Student: What is the target, and where does the binder sit?

Tutor: The target is the delta subunit of ATP synthase from Thermotogota, or possibly one domain of it. The site is a mostly helical surface of nonpolar side chains mixed with lysines and acidic residues. All structures and binding outcomes here are computed, not measured.

Student: The target sequence is: MKYSPTVAFRYARALFLCSGKKNGDEIVDALRTATELIGKPEVSEILLDPTLPRKKASEMLLKFLGEVPEIFSRFITVLGEKRRLEYLPYIFTSYVNLLAEARGEIDVEVETALELTGEEYKRLRKYILAKTGREPSFKVKVVPELIAGLILKYEDKVVDMSVLGRLKRIKQGASS

The starting minibinder, 75 residues long, is: MSPRKKRLKRSAVEFIRDLLQAMKAKPKTKERAVRVSLMVLRMFVKLLRKRGFTEAEIQEARRQTYEVIEEFLAQ

Predicted complex (target, then binder):
């Protein structure tokens, strides 16, 4: 499937301008859920099949999502009519970036050995707020090769809280 | 149960019914149809928990989904 960043960005921008910051969290959640569903090959094979009527694909997606802001349901309907539901993962990423920028949030990349728990997100949020004074917008990548821990990247900084970071502290430990 | 919760529960069962009907139009094995439906059910259960459904409400959604899957397999 060929990705078109320009098309995906245009859809994300249109959605953002129509919805504003007020509905942002609900729309992010709806986009995340839709992206997770479409990301399953077994589901996307069915929903994105050209033989499935365009309106049916969007209707099915909206049934799975349940109650969403009206502007978002209209948005999904338009995407279905244009056969662009496959763009949802890219639209999600672009929308998150637009919302974070509008809120003055700081972009924080997290590389982690294991998927983050809700409590770990809260701890990381507290850490970033303490260091920068800004709400973080986390982009998480699971990198099993790290073995344990995580690495934060923000504002050209790298904060290594992994096993390697612990080894560095031991090597660099205070000498009397 | 709130009208909002009732709509989500009903809509999700209908999603799985629509999914199974779309798969019936393709030459697919019944095993694959069950596997995909169960995967989607797990995703839906996660969504229901996130939206504050009780375990009793989730169990009812599972039961209704299993009925839809069994109906499909009897064909």
């Amino acid at each position: 499937m060929k990705y078109s960043p320009t098309v995906a960005f245009r859809y994300a921008r249109a959605l953002f301008l129509c919805s504003g910051k007020k509905n942002g969290d609900e729309i992010v959640d709806a986009l995340r859920t839709a992206t997770e569903l479409i990301g399953k090959p077994e589901v996307s094979e069915i929903l994105l099949d050209p033989t499935l009527p365009r309106k049916k694909a969007s209707e099915m997606l909206l049934k799975f999502l349940g109650e969403v802001p009206e502007i978002f349901s209209r948005f999904i309907t338009v995407l279905g009519e244009k056969r662009r539901l496959e763009y949802l993962p890219y639209i999600f990423t672009s929308y998150v970036n637009l919302l974070a920028e509008a809120r003055g949030e700081i972009d924080v990349e997290v590389e982690t050995a294991l998927e983050l728990t809700g409590e770990e997100y809260k701890r990381l949020r507290k850490y970033i707020l303490a260091k920068t004074g800004r709400e973080p917008s986390f982009k998480v990548k699971v990198v099993p090769e790290l073995i344990a821990g995580l690495i934060l990247k923000y504002e050209d900084k790298v904060v290594d809280m992994s096993v390697l970071g612990r080894l560095k502290r031991i090597k660099q430990g205070a000498s009397s | 149960m709130s009208p909002r919760k009732k709509r989500l529960k009903r809509s999700a069962v209908e999603f799985i019914r629509d999914l199974l009907q779309a798969m019936k139009a393709k030459p697919k094995t019944k095993e694959r149809a069950v596997r995909v439906s169960l995967m989607v059910l797990r995703m839906f259960v996660k969504l229901l928990r996130k939206r504050g459904f009780t375990e009793a409400e989730i169990q009812e959604a599972r039961r209704q989904t299993y009925e839809v899957i069994e109906e499909f397999l009897a064909q």

How do they meet?

Tutor: Binder helices 1 and 2 cover the target's Leu37, Ile46, Met60 and Phe64, with salt bridges to surrounding residues. Each candidate is built from, and compared with, the best design so far, which is the incumbent.

Student: What does E14L do in helix 1?

Tutor: Predicted binding is unchanged. Glutamate only grazes target Lys63, as does leucine, so the negative charge seems to contribute little. The start remains the incumbent.

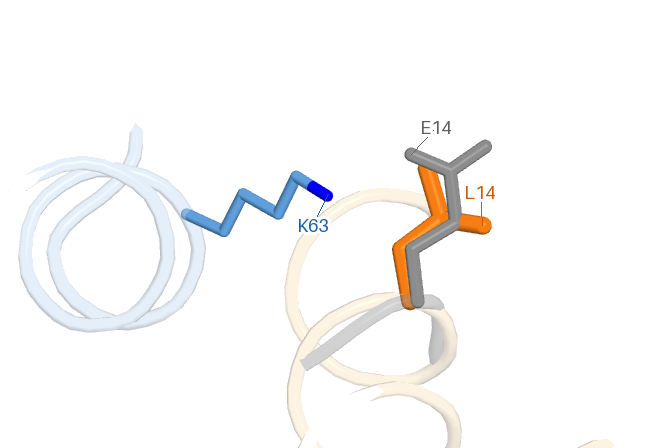
E14L beside target Lys63, with the old side chain in gray, the new one in orange and the target's residues in blue. In every panel, a dashed line is a polar contact in that particular model; the text follows the consensus of the predictions, so the two can differ.

Student: And R4L, near the start of that helix?

Tutor: It is predicted to be tolerated, but is not kept. Leucine still lies against target Glu67 without arginine's salt bridge, suggesting that this ion pair is dispensable.

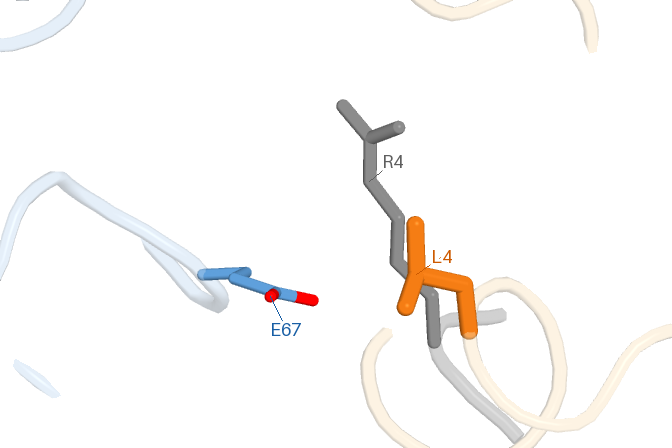
R4L with target Glu67.

Student: What about F15T in helix 1 with K46R in helix 2?

Tutor: Predicted affinity decreases sharply, and the pair is dropped. Binder Phe15 rests on target Leu37, Met60 and Phe64, while binder Lys46 scarcely reaches target Glu36. The candidate cannot be placed reliably. A small, polar threonine plausibly leaves that hydrophobic patch uncovered, though this candidate cannot separate the two mutations.

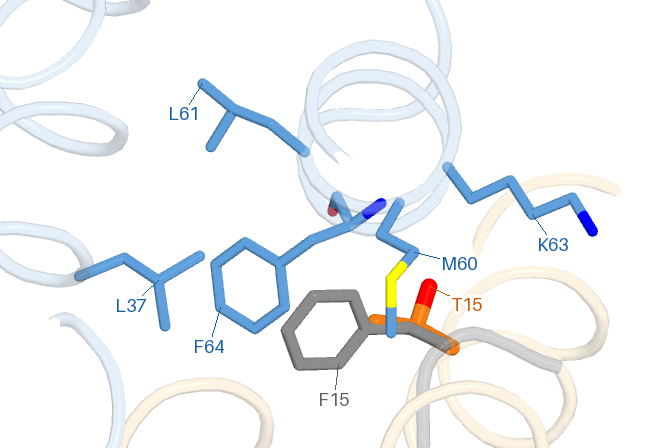
F15T among target Leu37, Met60 and Phe64.

Student: How does L8K in helix 1 fare?

Tutor: Predicted affinity holds level, so the incumbent stays. Leucine brushes target Phe64, Leu65 and Gly66, whereas lysine has no lasting partner. Binder Ala12 now meets target Phe64, and binder Arg51 hydrogen-bonds to the backbone of target Glu67. Binder Arg4 and Ser11 lose their packing, so the shifts may cancel.

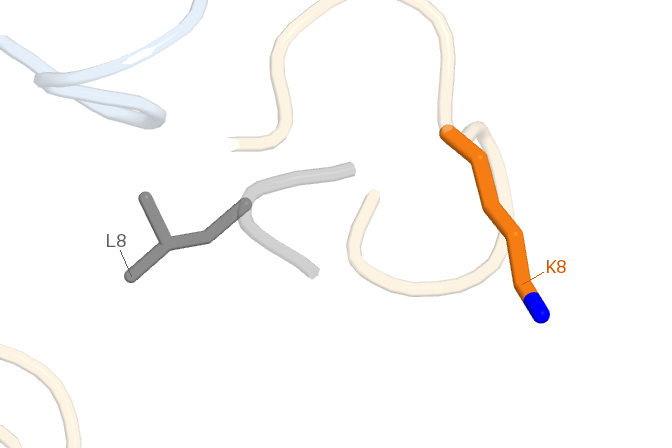
L8K, with the old binder laid onto the new pose.

Student: What happens with R32Y in helix 2?

Tutor: Predicted affinity increases greatly, and this candidate becomes the incumbent. Arginine forms a salt bridge with target Glu45; tyrosine instead lies against target Glu42, and binder Lys26 gains packing on target Ile46. A ring can cover the carbon stretch of a glutamate side chain, which may be worth more here than an ion pair competing with water.

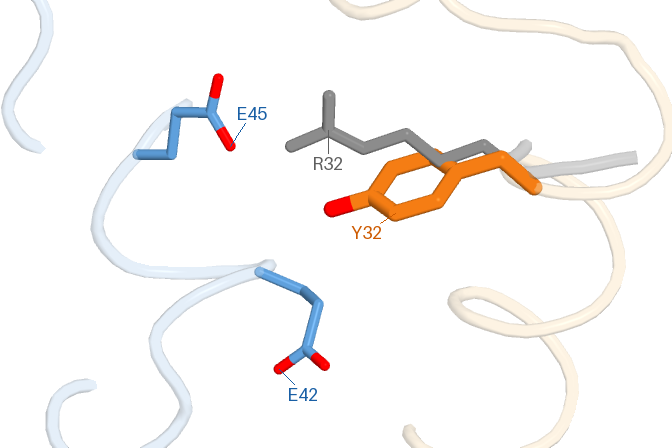
R32Y with target Glu42 and Glu45.

Student: With binder Tyr32 in place, what do L8V and S11W do in helix 1?

Tutor: They leave predicted binding about the same, and neither is kept. Valine loses leucine's faint contacts. Tryptophan gives up serine's hydrogen bond to the backbone of target Lys63, but spreads over target Lys63, Leu65 and Gly66. Binder Glu14 and Arg51 also gain contacts, yet the added contact brings no evident advantage.

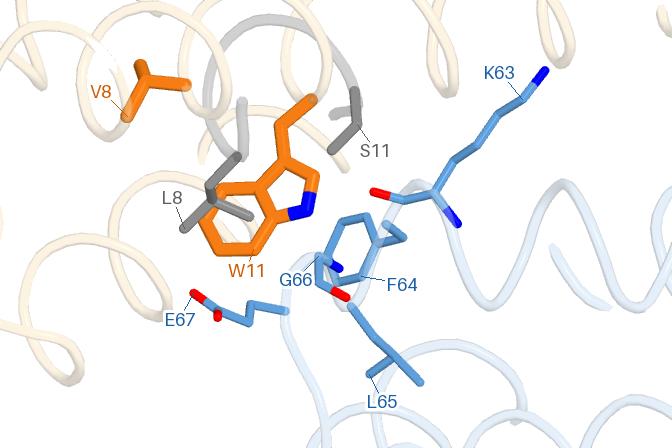
S11W and L8V beside the target stretch from Lys63 to Glu67.

Student: And S37A in helix 2?

Tutor: It is computed to be neutral, and the incumbent stands. Neither side chain holds a contact with the target, so removing the hydroxyl takes nothing obvious from the interface.

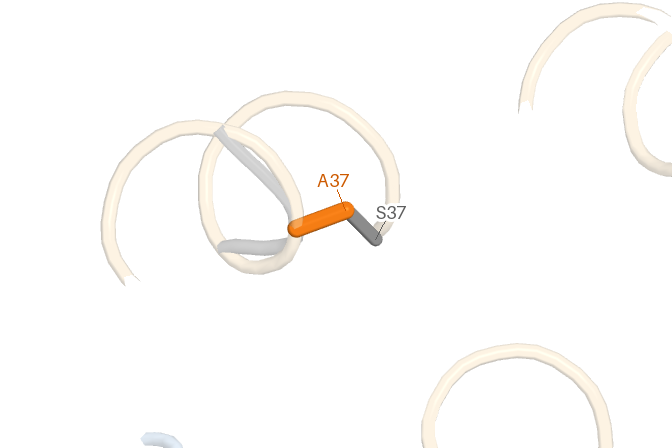
The binder's S37A mutation.

Student: What does F15Y, which adds a hydroxyl, do?

Tutor: The modelled interface deteriorates severely, so phenylalanine stays. Its ring sits on target Leu37, Met60 and Phe64, whereas the tyrosine candidate has no trustworthy bound arrangement. This mutation comes alone, so it isolates binder position 15. The patch probably lacks room for the hydroxyl, or a hydrogen-bond partner to offset burying it.

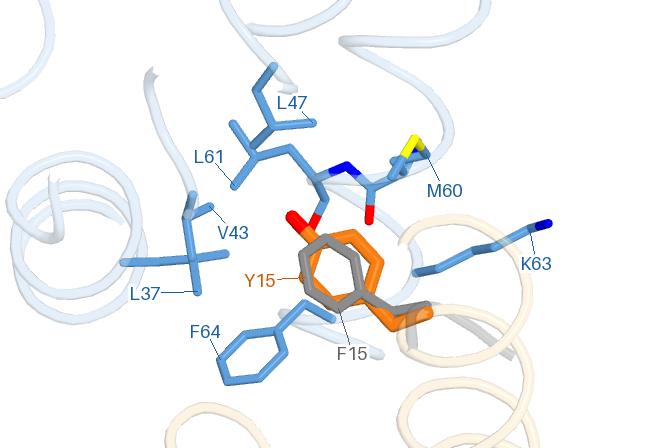
F15Y laid onto the earlier design's pose, amid target residues including Leu37, Val43, Met60 and Phe64.

Student: How about S11Q in helix 1?

Tutor: Predicted binding is unchanged, and serine is retained. Glutamine keeps the packing against target Lys63 but loses the hydrogen bond to its backbone. As with tryptophan, that bond appears optional.

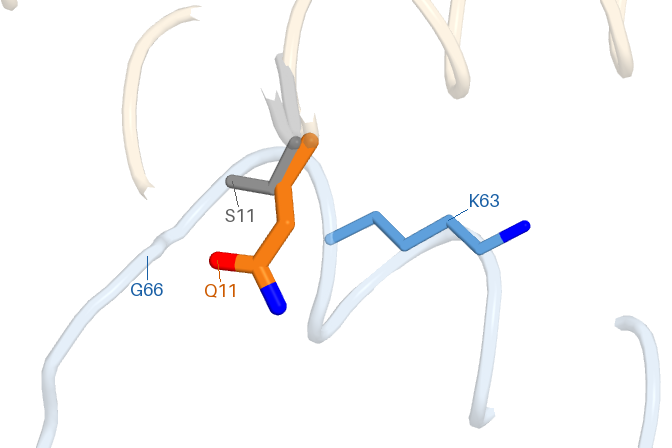
S11Q with target Lys63 and Gly66.

Student: What comes of R4E together with Y32F?

Tutor: The pair is computed to be unfavorable and is set aside. Binder Glu4 still touches target Glu67, but puts like charges together where there was a salt bridge. Phenylalanine preserves tyrosine's packing on target Glu42, while binder Ser11 loses its hydrogen bond. Since R4L is tolerated, repulsion is a likelier cause than the missing bridge, though losing tyrosine's hydroxyl could also matter.

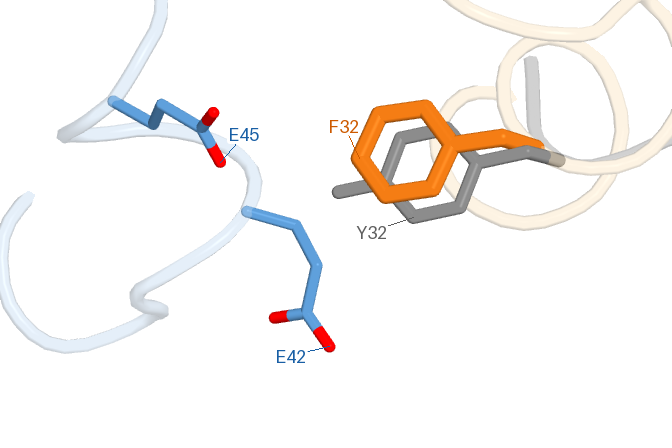
Y32F with target Glu42 and Glu45.

Student: And the charge reversal K46D in helix 2?

Tutor: It is predicted to be tolerated, without displacing the incumbent. Lysine only skims target Glu36 and aspartate makes no stable contact, so this charge probably lies too far out to matter.

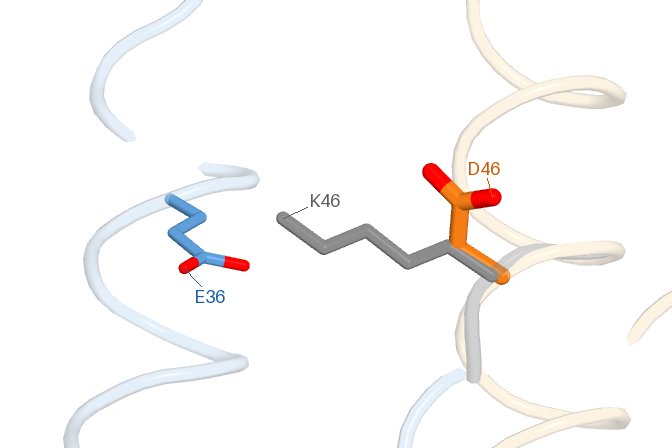
K46D near target Glu36.

Student: What do E57D and A61F do in helix 3?

Tutor: Predicted affinity stays about level, and neither is adopted. Neither position engages the target before or after. Binder Met43 takes over from binder Val40 in touching target Phe64, apparently an even exchange.

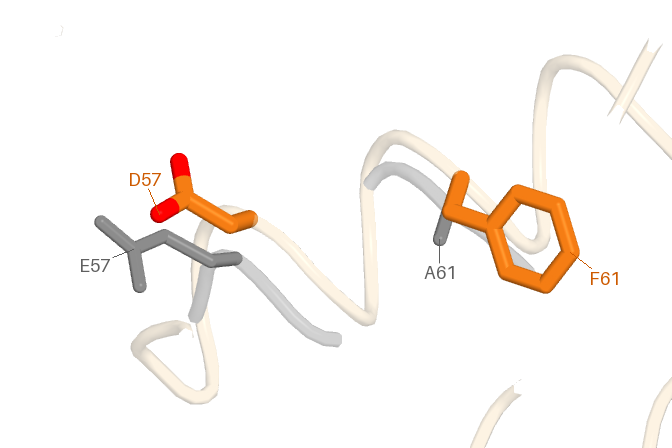
The binder's E57D and A61F mutations.

Student: How does V36A in helix 2 turn out?

Tutor: The modelled interface is about as good as before, so valine stays. The smaller alanine still reaches target Glu42. Binder Ala22 and Leu47 gain packing, and binder Tyr32 hydrogen-bonds to target Glu45. Perhaps offsetting this, binder Ser11 loses its hydrogen bond and binder Leu19 leaves target Met60.

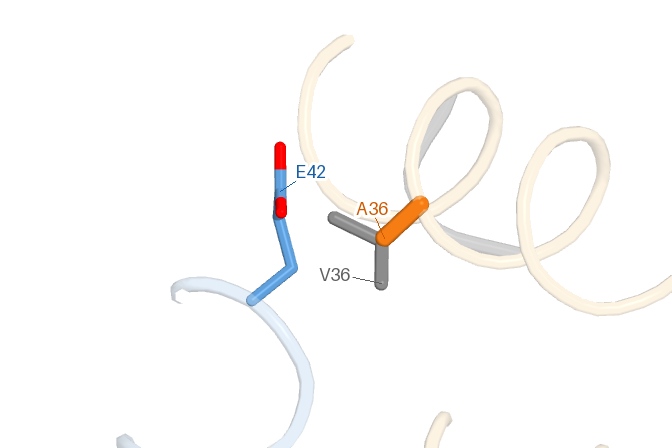
V36A with target Glu42.

Student: And A56E in helix 3?

Tutor: Predicted binding is unchanged, as is the incumbent. Neither residue has a steady partner on the target, which may be why the added charge makes no difference.

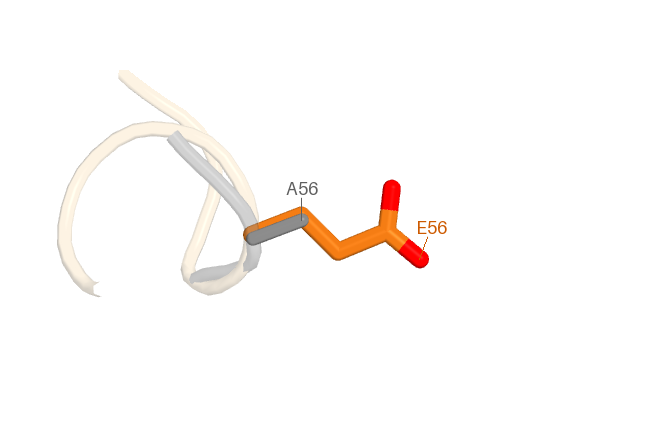
The binder's A56E mutation.

Student: What about L8M with F15D in helix 1?

Tutor: Together they are predicted to be highly damaging, and both are discarded. No dependable placement emerges to compare with the light contacts of binder Leu8 and the hydrophobic packing of binder Phe15. Aspartate is the likelier culprit: burying a charge against target Leu37, Met60 and Phe64 should be costly, and other mutations at binder position 8 are tolerated. Methionine is not tested alone, however.

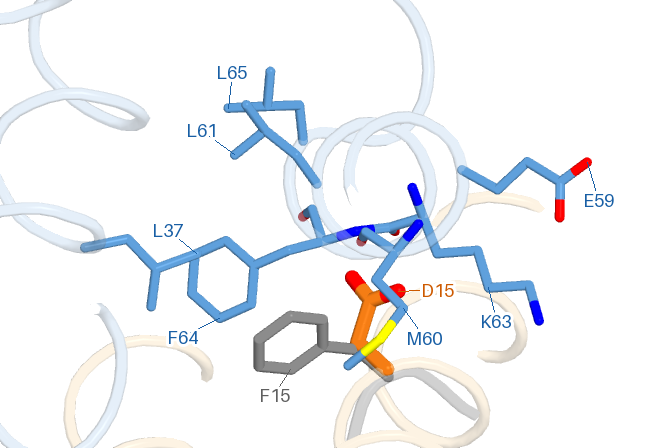
F15D laid onto the earlier design's pose, near target residues including Leu37, Met60 and Phe64.

Student: What follows from P27G, in the loop after helix 1, with I58L in helix 3?

Tutor: Predicted binding is improved, and both pass into the new incumbent. Neither position has a steady target contact before or after. Elsewhere, binder Leu8 settles against target Gly66 and Glu67, binder Lys26 gains a salt bridge to target Glu45, and binder Met39 leaves target Glu42. A more flexible loop or altered helix packing might let the binder adjust, but the contacts give no direct explanation, and neither mutation can take the credit alone.

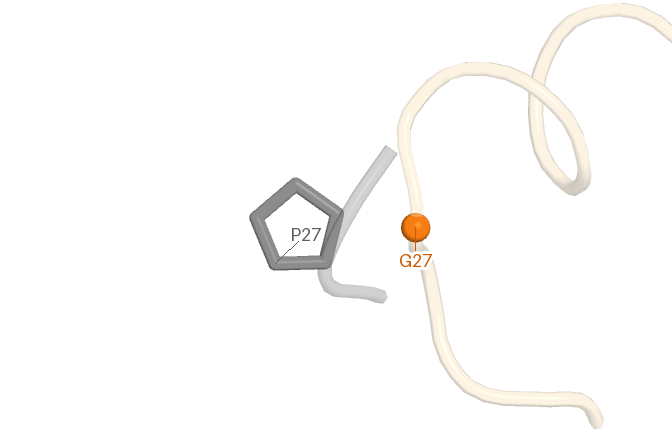
The binder's P27G mutation.

Student: What do K26Y in helix 1 and M43N in helix 2 do?

Tutor: Predicted binding is greatly reduced, so the incumbent stays. Binder Lys26 forms salt bridges with target Glu45 and Asp49 and hydrogen-bonds to that glutamate's backbone. Tyrosine loses these, keeps the packing on target Ile46 and Asp49, and hydrogen-bonds to target Thr51 and the backbone of target Leu52. Binder Met43 lies across target Glu36, Leu37, Lys40 and Phe64, while the shorter, polar asparagine retains only Lys40. New contacts from binder Arg7 and Met39 evidently do not compensate. The cause could be lost charge pairing, lost hydrophobic cover or both.

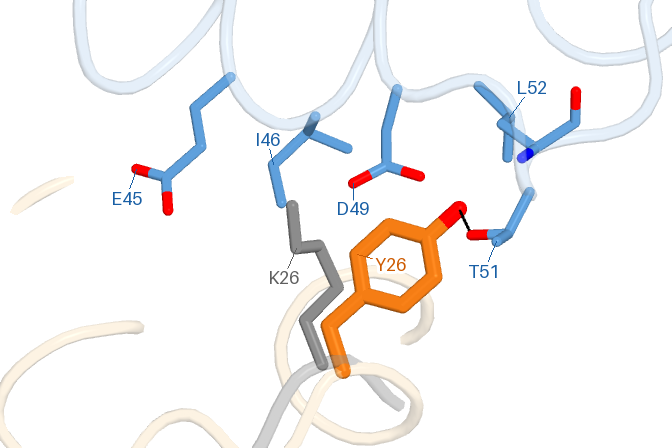
K26Y with target Glu45, Ile46, Asp49, Thr51 and Leu52.

Student: Which design is best overall?

Tutor: The one carrying R32Y, P27G and I58L. Its predicted binding is greatly improved over the start, and its interface is modelled with confidence.

Its sequence is: MSPRKKRLKRSAVEFIRDLLQAMKAKGKTKEYAVRVSLMVLRMFVKLLRKRGFTEAELQEARRQTYEVIEEFLAQ

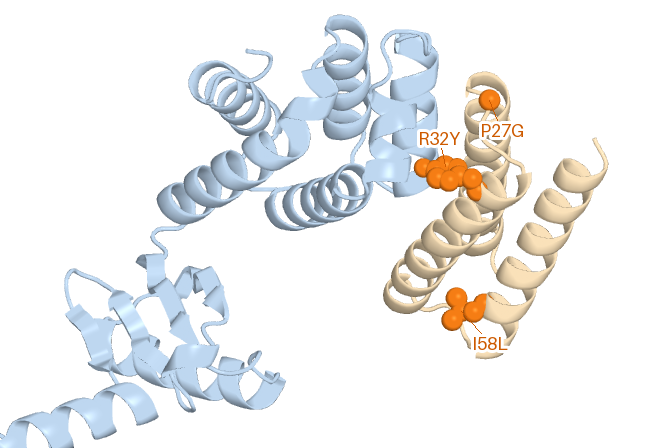
The whole final complex, with the target in pale blue, the binder in pale orange and side chains that differ from the start as orange spheres.

Student: So what does this target want from a binder?

Tutor: The predictions favor a nonpolar center, with binder Phe15 on target Leu37, Met60 and Phe64. Binder Leu19, Met23, Val40, Met43 and Phe44 extend that cover, although none is varied alone. At binder position 32 they favor tyrosine against target Glu42 over a salt-bridging arginine. They also favor keeping a lysine at binder position 26, facing target Glu45 and Asp49, along with the long nonpolar side chain at 43. Binder Gly27 and Leu58 are favored as a pair, while binder positions 8, 11, 14, 36, 37, 46, 56, 57 and 61 show some latitude.

The predictions argue against polar or charged replacements for binder Phe15, even tyrosine. With less certainty, because those mutations come in pairs, they also argue against an acid at binder position 4 beside target Glu67, losing the positive charge at 26, and a short polar side chain at 43.